# Reading a helical face: a minibinder against an LprI-like domain

## The target and its site

The target is a lysozyme inhibitor LprI-like N-terminal domain-containing protein from Pleomorphomonas. The binder is a 68-residue minibinder that lays helix 2, helix 3 and a loop against it. Everything below, structures and outcomes alike, is computed; no assay stands behind it.

Target sequence: MEMPMRGFLAFCLAMVIGGVAQAQDGNPAEPTDADRQKIAECVASAPHENVSPLGCIGMVSDPCLAEPDNESTPMMAACLEREAAIWDERLNDDYQALIDRLDKTEAAKLRDSQRAWLAVRDATCDIEGSFWQGGTGYGGAIAGCMLRETGARDISLVALRTYLDQ

Starting binder sequence: MFEYFKNFSDREKPLYIFEYEYRVELYEMMMEKVKKNPSLDPERKEKYLEFAEKNIKLMKEALEKILS

Modelled complex:
Amino acid sequence: MEMPMRGFLAFCLAMVIGGVAQAQDGNPAEPTDADRQKIAECVASAPHENVSPLGCIGMVSDPCLAEPDNESTPMMAACLEREAAIWDERLNDDYQALIDRLDKTEAAKLRDSQRAWLAVRDATCDIEGSFWQGGTGYGGAIAGCMLRETGARDISLVALRTYLDQ
Amino acid sequence: MFEYFKNFSDREKPLYIFEYEYRVELYEMMMEKVKKNPSLDPERKEKYLEFAEKNIKLMKEALEKILS
């Protein structure tokens, strides 16, 4: 009864989905689910491979930056922001998971630590950006710093969570 | 800074140890990337390397105090 109608509907949806997907791939700073999975698998596997999880920073941005079409300063910043958004999502999730598991006093100290880290990140990346001011990579330098700082902080919170699980 | 760490519990100290250890490693990785990039201006390289080395020294000093 529904098979012919579902087949007809699926045909229409496939054409709409195909068109929409191609029209919506115009934001180079938007991470994909494949990007998120790459980062998650890298971070999860690093301890078992006896390597630093800091090596996972760049897993999405490095291939993006290597593409010849992405050599402009705005596109380089977009490549870095694409990965930084993944680390920001992870950081917010990992931070909240720790807040929920810590006692009231410990959680208050973690909140203070997170606010202090945000201030340090912003100041650090402003200073690092100034070293490259007047060069072609200034916007990329700030975006690169934001990526590294956000990734390293998430990795630190993951390490704390792993320590607390022991 | 060091008095701030004196009030941390055993459950909180590991976060600061991990943070400082990873920040040292992060600066060391960046120093190597900066040294190997021929497109960067030599004066700006030198300023960055001096900044990174100073931060590494400060973080290692903080780690020493936390671990003592």

The site is mostly helical and has several characters. One stretch of the target, from I155 to L164, offers greasy and aromatic side chains, among them A159, L160 and Y163, with the small polar S156 beside them. A second greasy patch is formed by I127, F131 and W132. Charges lie around and between these patches: E106 and K109 at one corner, E128, R148, E149 and R153 elsewhere. A smaller surface around S52, P53 and L54 completes the site.

In the starting design, binder helix 2 covers the I155 to L164 stretch and the charged corner, while helix 3 lies against F131 and W132. Each step below edits the incumbent, meaning the best design so far, and an edit is carried forward only if the result scores above it.

## Helix 2 along the S156 to Y163 stretch

Step 1 makes one edit in the middle of helix 2, E19P. The predicted gain is large, and P19 is carried forward. Before the edit, E19 forms a salt bridge with the target's R153 and a hydrogen bond to S156. Proline can do neither, and simply rests against S156. Elsewhere, the binder's F8 and L15 now pack on K109. The loss of a salt bridge would suggest a cost, so the contacts do not explain a gain of this size.

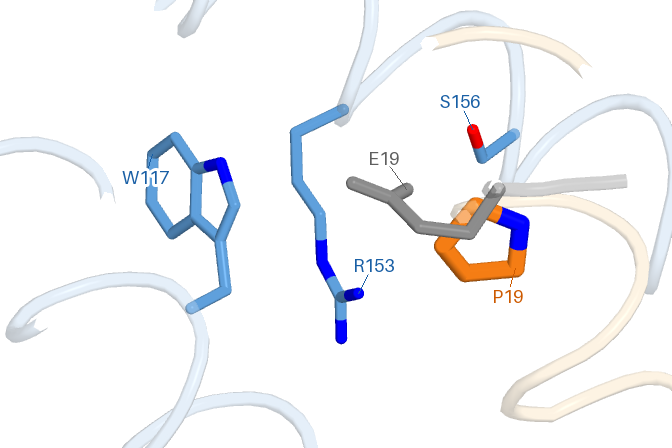
E19P beside W117, R153 and S156 of the target, with the old side chain in gray, the new one in orange and the target's residues in blue. The close-ups each come from a single predicted structure, whose polar contacts are dashed; the discussion ignores those that don't recur across predictions.

Step 2 combines E12K on helix 2 with K45Y on helix 3. The pair scores far below the incumbent, which stays as it is. E12 forms a salt bridge with the target's K109 and sits near E106, whose charge it shares; K45 only grazes W132. Neither new side chain settles into a reliable modelled position. One likely factor is that K12 gives up the attraction to K109 and brings a like charge towards it, but the two edits are not separated here.

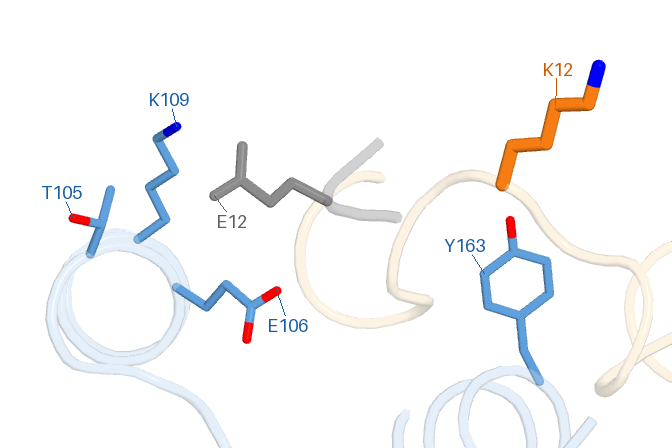
E12K laid onto the earlier design's pose, near T105, E106, K109 and Y163 of the target.

Step 3 brings P14S and Y22H together, both on helix 2. By the model, this version is much less likely to bind, and both edits are dropped. S14 keeps its predecessor's contact with the target's Y163. H22 still touches L54, I155 and S156 and adds a hydrogen bond to S156, but it loses P53. The hydrogen bond from N7's backbone to K109 also disappears. Histidine is smaller and more polar than tyrosine, which may suit this greasy surface less well, though the pair leaves the blame undivided.

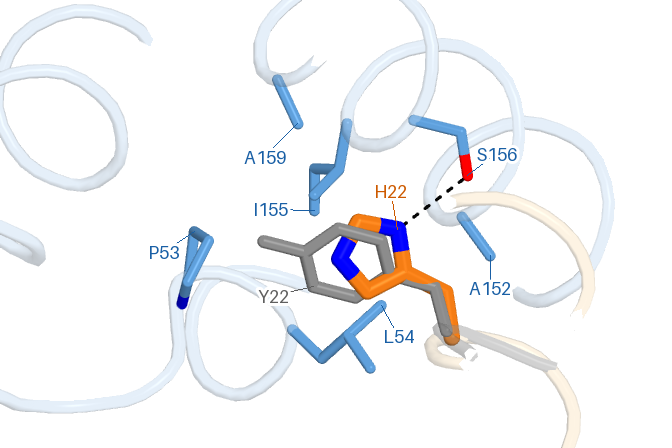
Y22H against the target's P53, L54, A152, I155, S156 and A159.

Step 4 tests F18L, again on helix 2. Its predicted effect is strongly negative, so F18 remains. The phenylalanine packs on S156, A159, L160 and Y163 of the target, in the heart of the greasy stretch, whereas the position of L18 cannot be modelled with confidence. Leucine is greasy too, so polarity is not the issue, and the contacts alone do not say what is.

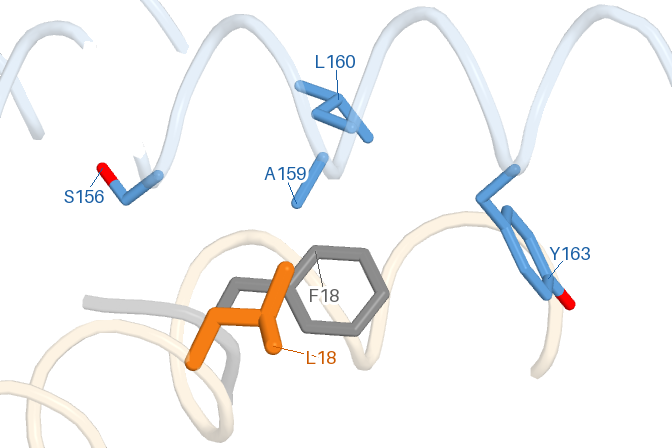
F18L among S156, A159, L160 and Y163 of the target.

## The helix 3 edge and the first loop

Step 5 returns to K45Y, this time alone. The design again falls far below the incumbent, and K45 is kept. Lysine does little more than brush W132, and Y45 finds no lasting contact with the target at all. The visible losses are elsewhere: N7's backbone hydrogen bond to K109, Y16's packing on S113, and the hydrogen bond from R44's side chain to the backbone of Q133. A bulky aromatic with no partner may disturb its surroundings. Since this edit is costly by itself, step 2 cannot show how much E12K contributes.

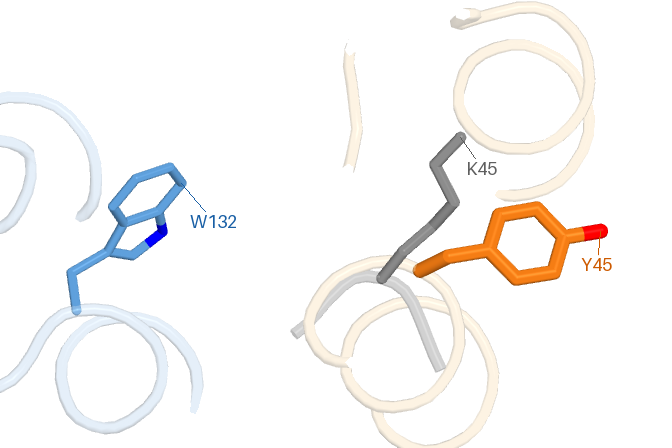
K45Y near W132 of the target.

Step 6 pairs F8D, in the loop before helix 2, with Y27H on helix 2. Binding is predicted to be far less likely, and neither edit is retained. F8 packs on the target's K109, while Y27 skims T124, E128 and E149. Both replacements lack a dependable modelled position. An aspartate near K109 might be expected to attract it, yet any such benefit does not rescue the pair. Which edit does the harm remains open.

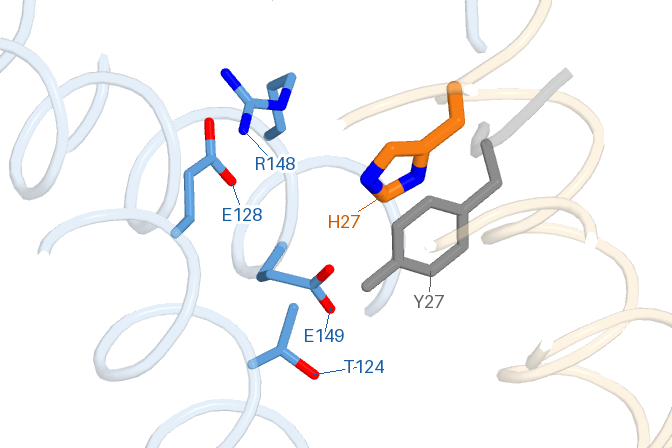
Y27H near T124, E128, R148 and E149 of the target.

## The A159 to Y163 stretch and the K109 corner

Step 7 revisits position 18 with F18I. This time there is a clear predicted gain, and I18 joins P19 in the incumbent. Isoleucine keeps the contacts with A159, L160 and Y163 and gives up only S156. Around it, E12 gains a hydrogen bond to T105, and Y16's side chain forms one to the backbone of S113. Leucine and isoleucine are equally greasy and equal in size, so the contrast with step 4 suggests that the shape of the side chain matters here, with branching close to the backbone preferred.

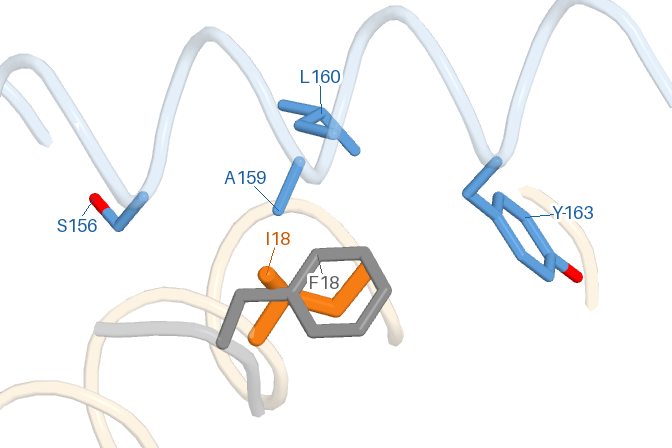
F18I against S156, A159, L160 and Y163 of the target.

Step 8 changes two neighbours on helix 2, R11V and Y16S. The result is a large predicted loss, and the incumbent is unchanged. R11 forms a salt bridge with E106 and packs on L164; Y16 packs on S113 and hydrogen-bonds to its backbone. Neither V11 nor S16 adopts a trustworthy pose. Valine cannot answer E106's charge, and serine is much smaller than tyrosine, so both edits plausibly hurt, but the step does not tell them apart.

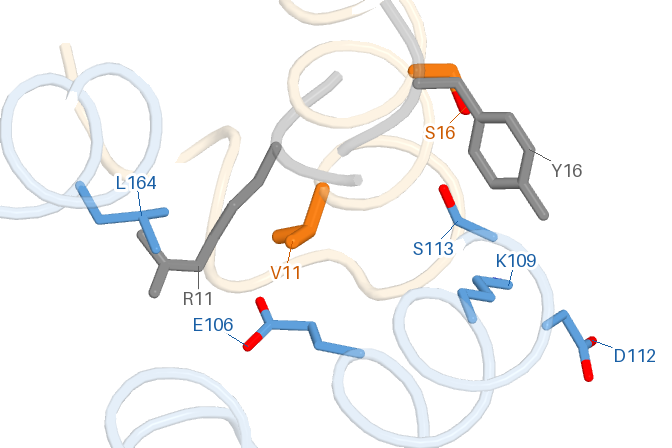
R11V and Y16S laid onto the earlier design's pose, near E106, K109, D112, S113 and L164 of the target.

Step 9 isolates position 12 with E12V. It scores far below the incumbent, so E12 stays. Valine still packs on K109, but the salt bridge to that lysine and the hydrogen bond to T105 are both gone. Y4 also loses a hydrogen bond to D112, and Y16 loses its own to the backbone of S113. The simplest inference is that K109 needs an opposite charge, which contact with a greasy side chain does not replace.

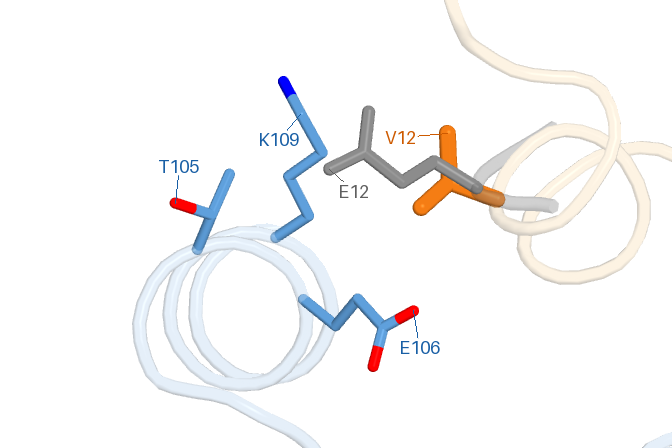
E12V beside T105, E106 and K109 of the target.

## Both ends of helix 2

Step 10 edits the later part of helix 2 with L26M and M29N. The model sees no real difference, and the incumbent is kept. M26 holds on to R148 and A152 and also reaches E149. N29 merely grazes L54, where M29 packs on it. Methionine is a close match for leucine in size and greasiness, which may be why position 26 accepts it. The weaker contact at L54 appears to matter little in this pairing.

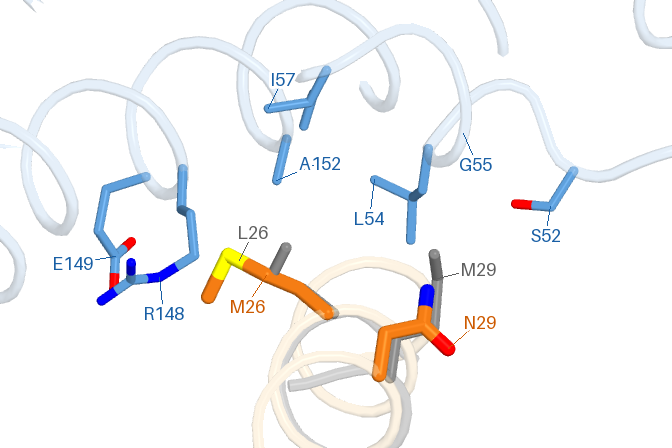
L26M and M29N near S52, L54, G55, I57, R148, E149 and A152 of the target.

Step 11 joins P14L, near the start of helix 2, to N55K on helix 3. Together they are predicted to improve binding plainly, and both are carried forward. Contacts at the edited positions hardly account for it: P14 packs on Y163, while L14 only brushes L160 and L164, and K55 goes from no steady contact to a light touch on T124. Elsewhere, R11's side chain gains a hydrogen bond to the backbone of L164 and Y27 gains one to E128, while E12 loses its bond to T105. The credit belongs to the pair.

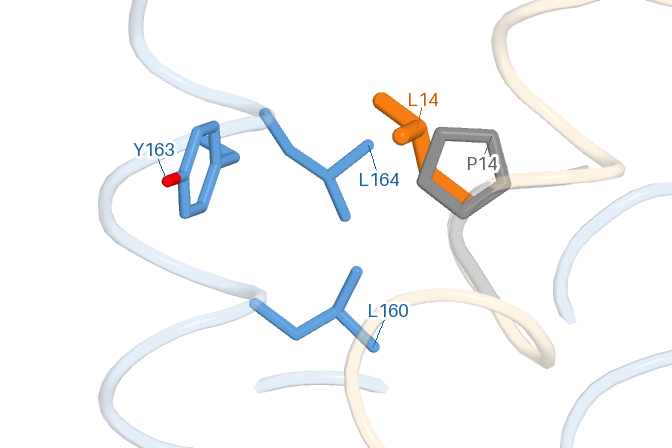
P14L near L160, Y163 and L164 of the target.

Step 12 tries M30Y, towards the end of helix 2. The score is level with the incumbent's, so M30 remains. The methionine packs on R148; the tyrosine does the same and adds a hydrogen bond to it. Meanwhile L15 loses its packing on E106 and Y27 its hydrogen bond to E128. The local gain and the distant losses may roughly cancel.

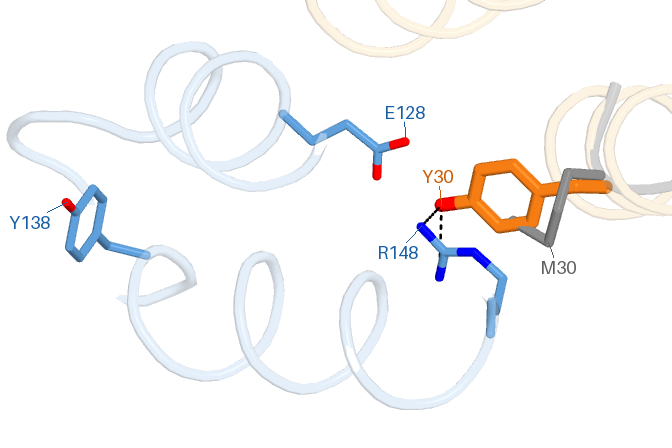
M30Y beside E128, Y138 and R148 of the target.

## Helix 3 and the E149 side

Step 13 reverses a charge on helix 3 with E46K. Predicted binding is essentially unchanged, and E46 is kept. Neither side chain has a steady contact with the target, which fits the flat result. Small shifts do appear elsewhere, including the loss of R11's hydrogen bond to the backbone of L164.

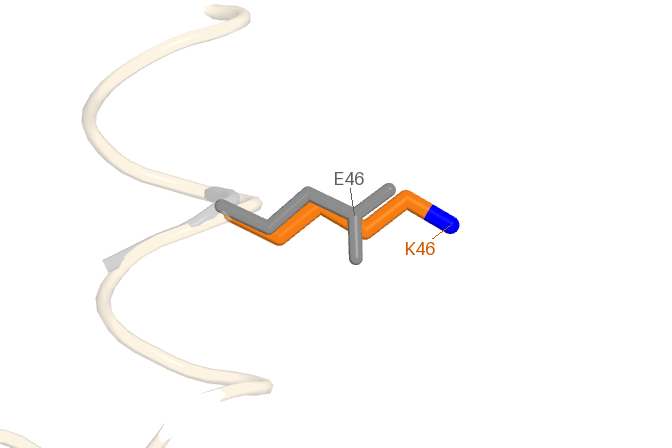
E46K, with no target residue close enough to be drawn.

Step 14 combines N7G in the first loop with F51L on helix 3. The design scores below the incumbent, a plain loss though not a drastic one, and both edits are set aside. Position 7 has no steady target contact before or after. F51, by contrast, packs on T124, I127, E128 and F131, while L51 barely reaches F131. The loss of a large aromatic surface is the likelier cause, but N7G is not ruled out.

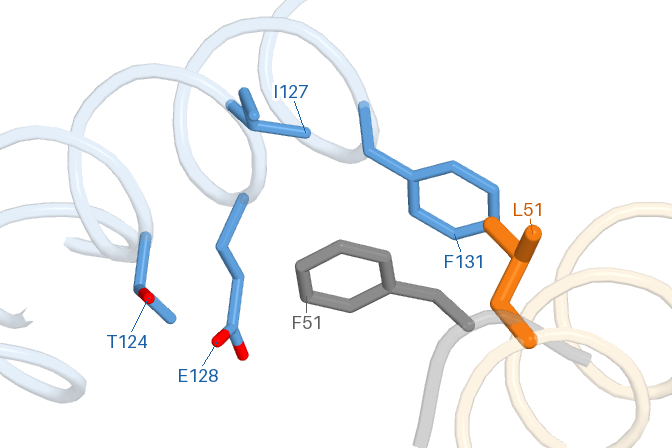
F51L against T124, I127, E128 and F131 of the target.

Step 15 replaces another helix 3 aromatic, through Y48M. Here the outcome is neutral by the model, and Y48 stays. Methionine keeps the packing on E128 and F131 and adds W132. A long, flexible, greasy side chain seems able to cover this patch about as well as tyrosine does.

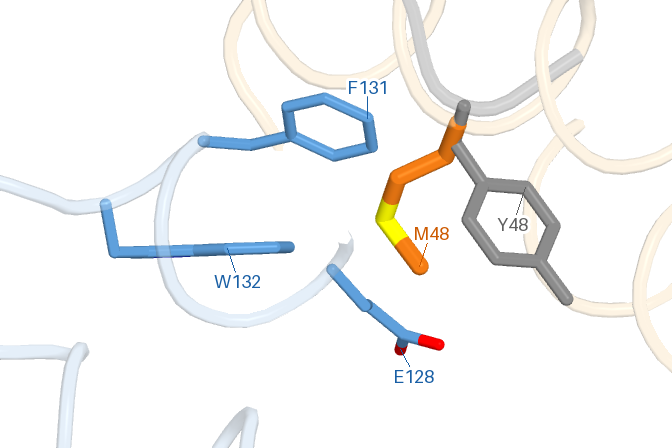
Y48M beside E128, F131 and W132 of the target.

Step 16 turns to the charged side of helix 2 with R23I. There is next to no predicted change, and R23 is retained. The arginine's salt bridge with E149 disappears, leaving isoleucine just brushing that residue. Apparently this salt bridge adds little to the predicted binding, unlike the charge at position 12.

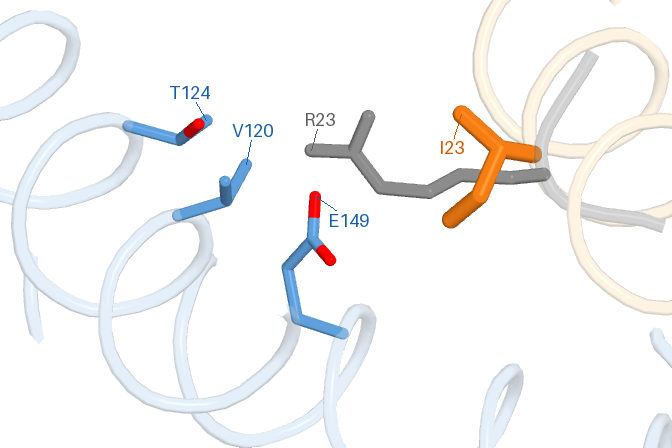
R23I near V120, T124 and E149 of the target.

Step 17 makes a second charge reversal on helix 3, E43K. It neither helps nor harms to any notable degree, and E43 remains. As at position 46, neither side chain steadily touches the target, so a small effect is unsurprising.

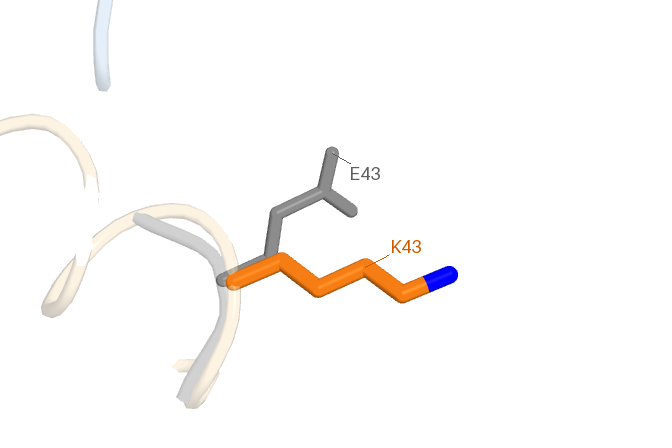
E43K, with no target residue close enough to be drawn.

The overall best is therefore the design from step 11, which differs from the start by P14L, F18I, E19P and N55K. It is predicted to bind far better than the starting design.

Final binder sequence: MFEYFKNFSDREKLLYIIPYEYRVELYEMMMEKVKKNPSLDPERKEKYLEFAEKKIKLMKEALEKILS

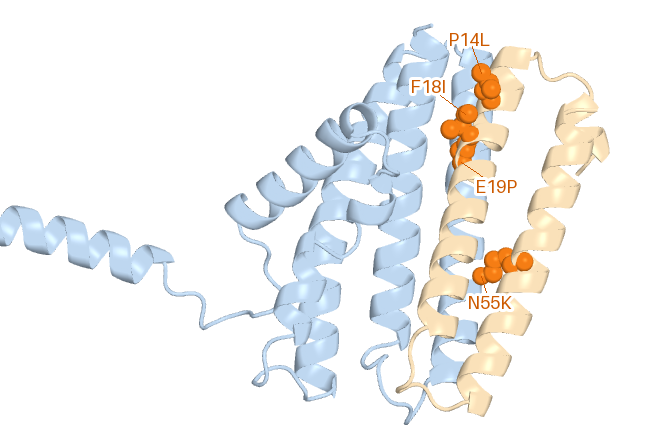
The whole final complex, with the target in pale blue, the binder in pale orange and the side chains that differ from the start as orange spheres.

## What this target wants from a binder

The predictions favor a helix that meets the K109 corner with opposite charge. An acid at position 12 has the clearest support: removing its charge is costly even when packing on K109 survives. A base at position 11 facing E106, and a tyrosine at 16 beside S113, look worth keeping, although they are tested only together.

Along A159, L160 and Y163, position 18 wants a greasy side chain of the right shape. Isoleucine is favored over phenylalanine, and leucine is best avoided. Proline at 19 is strongly favored next to S156, for reasons the contacts do not reveal. Leucine at 14 with lysine at 55 helps as a pair. Tyrosine at 22 covers L54, I155 and S156, and swapping it for histidine is a doubtful move, though that was seen only alongside P14S.

On helix 3, the patch around I127, E128 and F131 appears to want broad, greasy cover. Phenylalanine at 51 seems preferable to leucine, with some doubt because N7G came with it, while position 48 accepts tyrosine or methionine. Tyrosine at 45 should be avoided. The loop phenylalanine at 8 and the tyrosine at 27 are safer left alone, since changing both together is costly.

Other positions are more forgiving. Methionine or tyrosine serves at 30, the salt bridge from 23 to E149 is dispensable, and single charge reversals at 43 and 46, away from the target, change little. The broader lesson is that a contact's value depends on its place: by these predictions, one salt bridge is essential while others can be given up.